Side-chain edits in a minibinder against gp36

The target was the Mu-like prophage protein gp36 from Pseudomonadota.

Target sequence: MITLQDLIDRFSEQEIAQLTDKVNYQVIDETVVNQAIKDALGEVESKLNSTGLVFRDDRGVLSYRVDGVVMPTPDSLILKACDIARYYLYENGVIDIVQKRYDYALKWLGEVKDDPRMLTGKKDDDDKDNHAKASIVVMPNRPPSMWE

Starting binder, a 91-residue minibinder: NSSSSASSAYYAKYARRMRRNPKLYDRYYRRLKRIYKEGPDKNRKELARILKKALGYNETSLDAALRSLKNKKNFKKFLKFFKRILKEAKQ

All structures and outcomes here were computed, and none was measured.

In our computational screen, the first mutant, Asn58Ser, was predicted to leave binding about unchanged. In a binder loop, Asn58 had only grazed the target's Met1, Asp6 and Ile78, and serine was similarly peripheral, brushing Met1 and Thr3. The binder repositioned, trading some contacts for others, and the starting design remained the baseline.

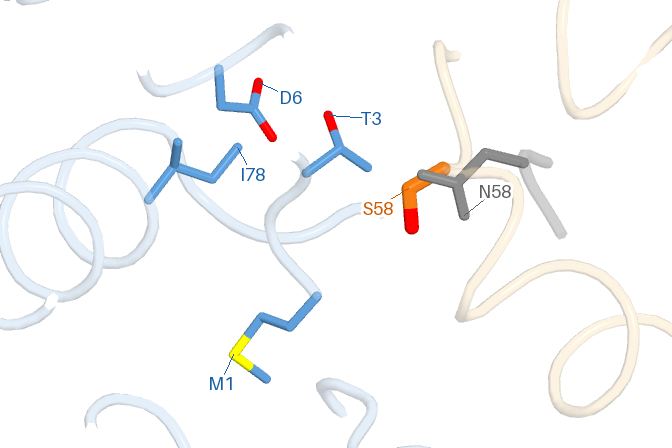
Asn58Ser near target Met1, Thr3, Asp6 and Ile78, with the old side chain gray, the new one orange and target residues blue. Only one of the repeated predictions is pictured each time, with dashes for its possible hydrogen bonds; the description keeps to bonds found in a majority of the models.

Carrying Arg84Ala, the binder was expected to bind like the baseline. Neither side chain at this position in helix 5 made lasting contact with the target, which probably explains why a positive charge could be spared. The edit was not kept.

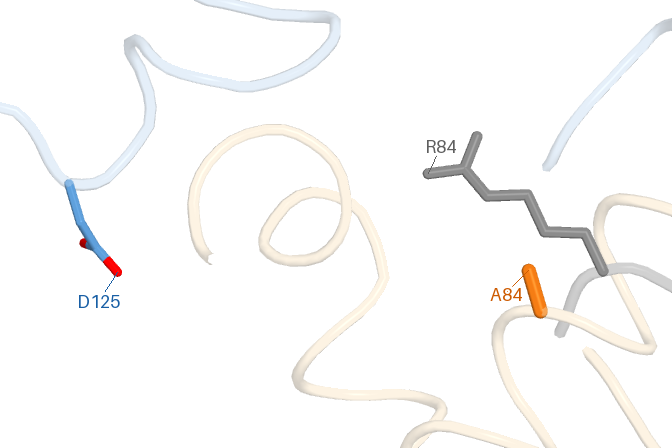
Arg84Ala, shown with target Asp125.

The mutant combining Lys13Leu and Arg84Leu probably bound about as strongly as the baseline. Lys13, in binder helix 1, had just reached the target's Asp75, while Arg84 had no regular partner. Neither leucine found one, so the added hydrophobic surface apparently went unused, and the baseline stood.

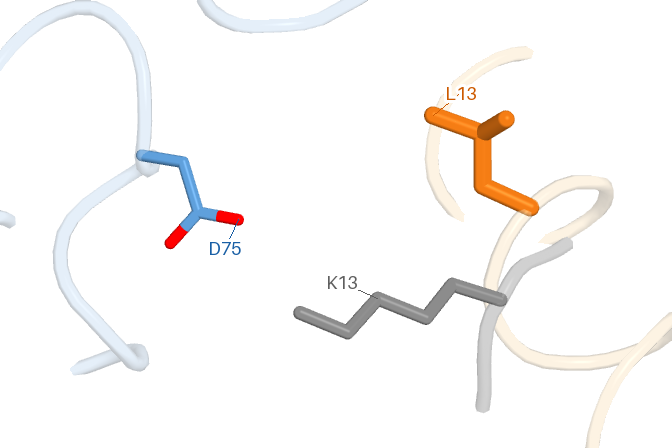
Lys13Leu, shown with target Asp75.

With Ser7Thr and Tyr57Val, the modelled complex seemed far more loosely bound, and no reliable arrangement emerged. Ser7, in helix 1, had been idle at the interface. The binder's loop residue Tyr57, however, had lain against the target's Val70, Met71 and Pro72 and hydrogen-bonded to the Val70 backbone. Valine lacks both ring and hydroxyl, making it the likelier cause, although this pair could not separate the edits. Both were dropped.

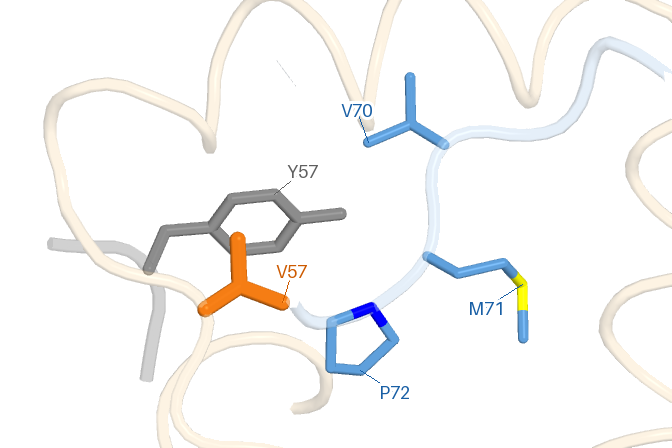
Tyr57Val beside target Val70, Met71 and Pro72.

The Ala65Phe mutant was predicted to leave the binder much less able to bind, with no dependable placement on the target. Ala65, in helix 4, had rested against the target's Val70. Where a methyl group already reaches its partner, there may be no room for a ring. Alanine stayed.

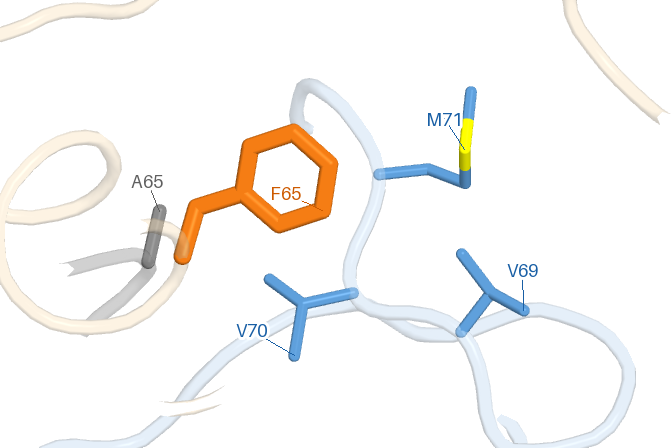
Ala65Phe beside target Val69, Val70 and Met71.

The computed outcome of Ser68Tyr with Arg84Lys was no real change in binding. Ser68, in helix 4, had skimmed the target's Val70, whereas tyrosine lay across target Arg65, Gly68, Val69 and Val70 and hydrogen-bonded to the Gly68 backbone. Meanwhile the new Lys84 came close to the target's Lys122. Repulsion between these positive charges may have offset the tyrosine's contacts, but neither edit was tested alone, and neither was kept.

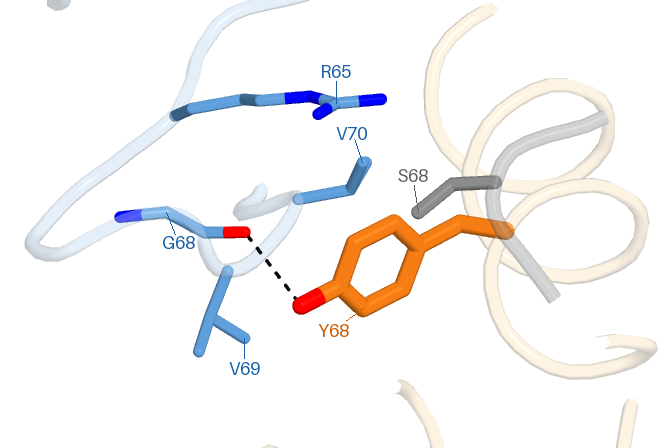
Ser68Tyr with target Arg65, Gly68, Val69 and Val70.

Leu55Arg was predicted to weaken binding greatly and yielded no trustworthy complex. Leu55, in binder helix 3, had only a glancing contact with the target's Pro72, too little to explain so large a loss. A charged side chain may have suited this nonpolar neighbourhood poorly or disturbed the binder's own packing. Leucine was retained.

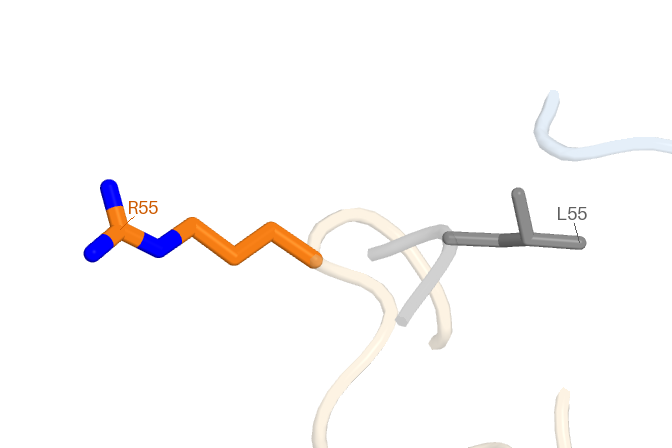
Leu55Arg, with the mutant overlaid on the earlier design's pose and no target residue near enough to draw.

Carrying Tyr57Ile, the binder was expected to bind worse than the baseline. Isoleucine still met the target's Pro72 but lost tyrosine's packing on Val70 and Met71, along with the backbone hydrogen bond. The binder shifted and picked up contacts elsewhere, yet the edit was rejected. Hydrophobic character alone appeared insufficient at this position.

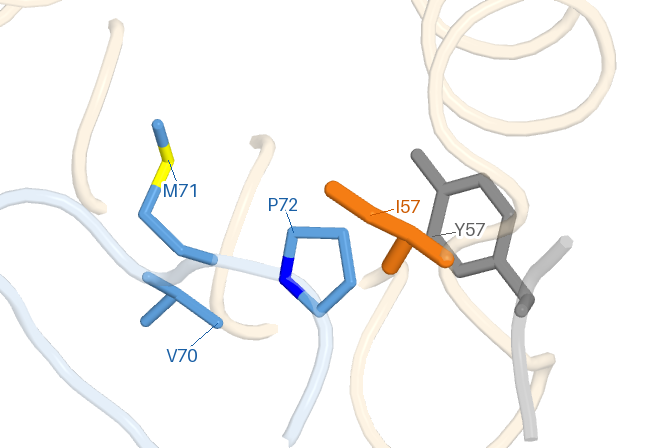
Tyr57Ile beside target Val70, Met71 and Pro72.

The Arg84Val mutant probably bound about as well as the baseline. Like arginine, valine had no persistent target contact. The binder's Phe81 slipped off target Val69, as it had with Arg84Ala, again without an evident cost. The baseline was unchanged.

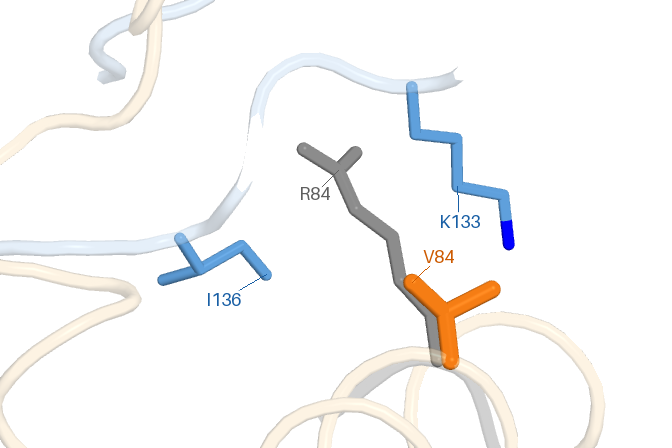
Arg84Val with target Lys133 and Ile136, the old binder overlaid on the new pose.

With Tyr57Leu and Ala65Trp, the predicted complex seemed much looser and had no well-defined geometry. Leucine could not supply tyrosine's hydrogen bond to the target's Val70, and tryptophan put a bulky ring where alanine had met that same valine. Either edit might have been enough to cause the loss, and both were discarded.

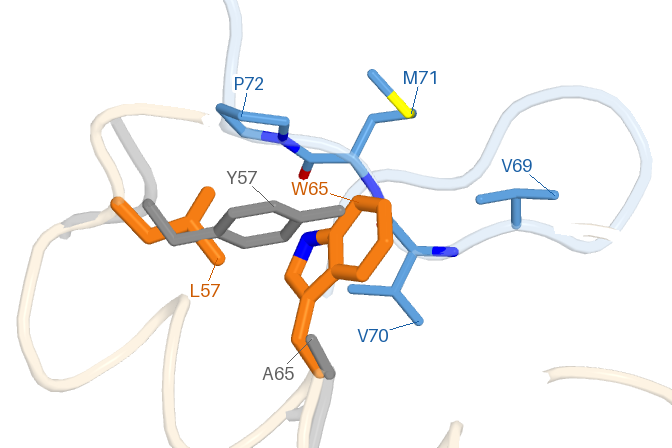
Ala65Trp and Tyr57Leu with target Val69, Val70, Met71 and Pro72, the mutant overlaid on the earlier design's pose.

The Tyr57Glu mutant was expected to be far less able to bind the target, and it could not be placed with confidence. Glutamate removed the ring that had covered target Val70, Met71 and Pro72 and offered these nonpolar side chains a negative charge. Burying a charge without a partner is costly, which plausibly compounded the loss. Tyrosine remained.

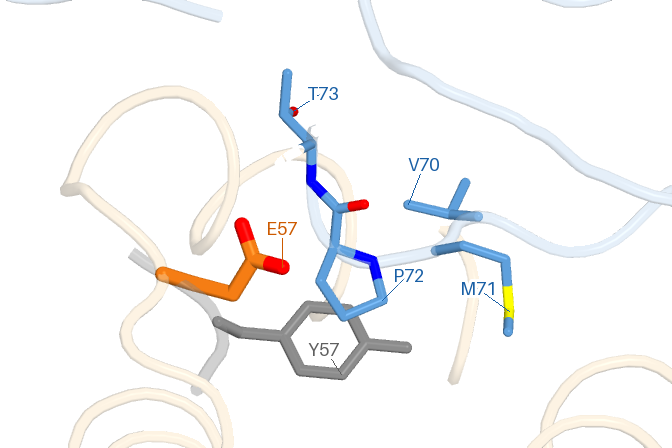
Tyr57Glu with target Val70, Met71, Pro72 and Thr73.

The predicted outcome of Lys77Leu was a gain in binding. Lys77, in binder helix 5, had leaned on the target's Val69, whereas leucine touched Gly68 and Val69 only lightly as the binder resettled. More direct packing therefore did not explain the gain, though removing a charge from beside a nonpolar loop may have helped. This mutant became the baseline.

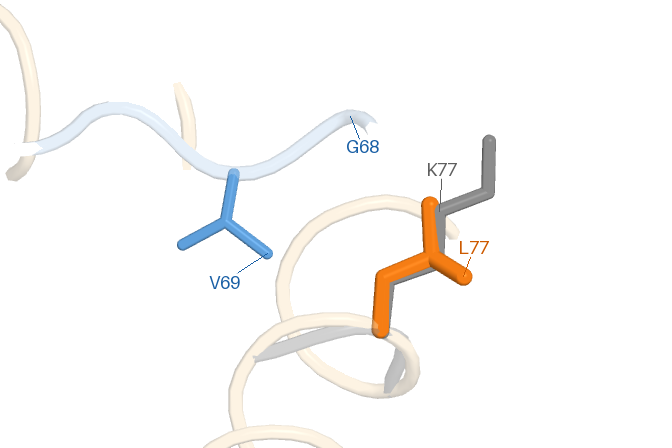
Lys77Leu with target Gly68 and Val69, the old binder overlaid on the new pose.

Made on this new baseline, Ala65Phe was again predicted to weaken binding severely. Alanine's contact with the target's Val70 gave way to a complex too uncertain to interpret. The repeat on another background supported the idea that space here was tight, and the edit was dropped.

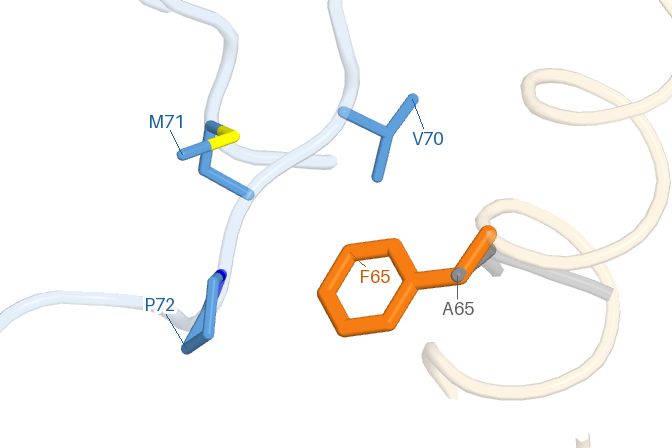
Ala65Phe beside target Val70, Met71 and Pro72.

Carrying Leu55Phe and Lys90Arg, the binder was expected to bind better than the baseline. Phenylalanine grazed the target's Pro72 much as leucine had, and position 90, at the end of helix 5, had no stable target contact before or after. The binder's position changed, but these contacts did not explain the gain, and neither edit could be credited alone. Both entered the baseline.

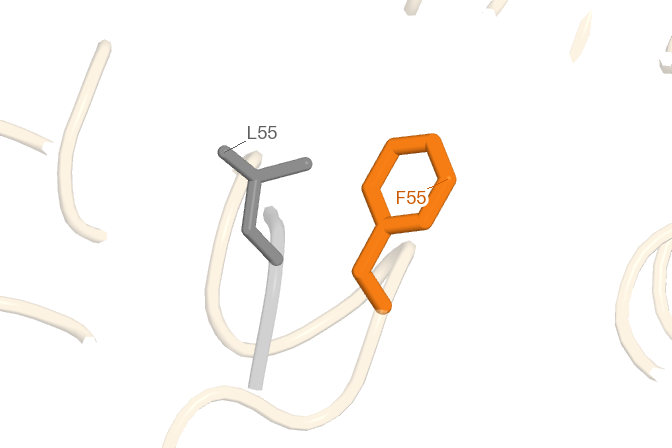
Leu55Phe, with no target residue near enough to draw.

The mutant with Ala64Ile and Arg84Leu probably bound far less strongly. In helix 4, Ala64 had brushed the target's Ser63 and Val70, and isoleucine pressed against both as well as Val61. In this baseline Arg84 had acquired a salt bridge to target Asp126, which leucine could not make. As the binder moved, its Arg67 also lost a salt bridge to target Asp57, and its Tyr10 left target Lys122. Isoleucine may have acted as a wedge, or Arg84 may have come to matter since its earlier, harmless replacements. Neither edit was kept.

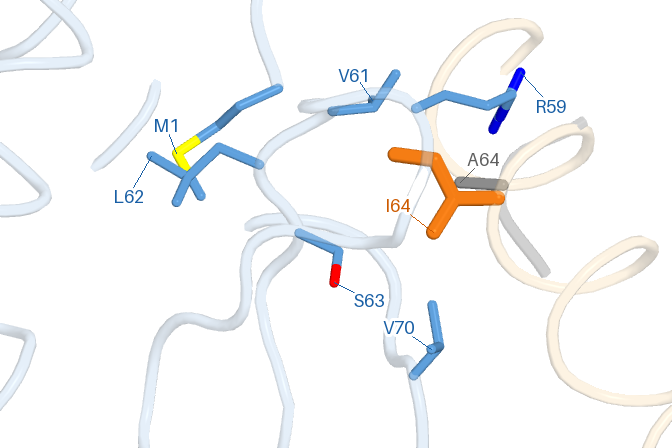
Ala64Ile with target Met1, Arg59, Val61, Leu62, Ser63 and Val70, the old binder overlaid on the new pose.

With Phe78Leu, the modelled complex seemed more tightly bound. Phe78, in binder helix 5, had packed against the target's Val69, which leucine hardly reached. The binder shifted so that its Phe55 settled onto target Met71 and Pro72 and its Tyr11 hydrogen-bonded to target Asp67, while its Tyr10 lost contact with target Lys122. The smaller side chain may have allowed a better fit for the interface as a whole, and the edit was kept.

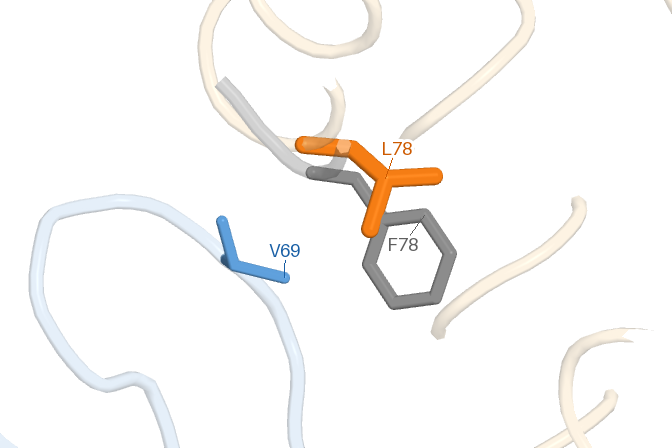
Phe78Leu beside target Val69.

That mutant was the best design overall, carrying Leu55Phe, Lys77Leu, Phe78Leu and Lys90Arg. It was predicted to bind far better than the starting design, with a confidently modelled interface.

Final binder: NSSSSASSAYYAKYARRMRRNPKLYDRYYRRLKRIYKEGPDKNRKELARILKKAFGYNETSLDAALRSLKNKKNFKLLLKFFKRILKEARQ

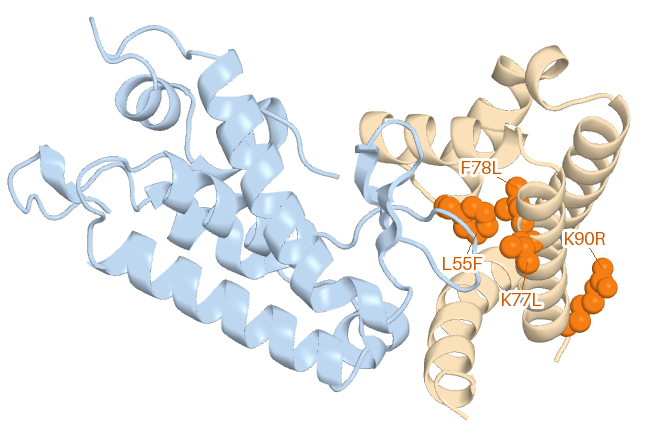
The whole final complex, with the target pale blue, the binder pale orange and side chains that differ from the start as orange spheres.

The predictions favored a binder that covered the target's largely nonpolar loop from Val66 to Pro72. Binder position 57 preferred tyrosine, which both packed on Val70, Met71 and Pro72 and hydrogen-bonded to the backbone. In the final model, the binder's aromatic Tyr10, Tyr14, Phe55 and Phe81 gathered around target Met71, while its small Ala65 met Val70. Leucine was favored over lysine at binder position 77 and over phenylalanine at 78. Polar support came from binder Tyr11 with target Asp67 and binder Arg67 with target Asp57, although neither was tested by an edit.

The predictions argued against aliphatic or acidic replacements for binder Tyr57, large rings at 65 and arginine at 55. Extra bulk at 64 was suspect, as was removing Arg84 once it had a salt bridge, although those edits were only seen together. Overall, the models favored aromatic cover for the target loop, a hydrogen bond to its backbone and a small side chain where helix 4 met Val70.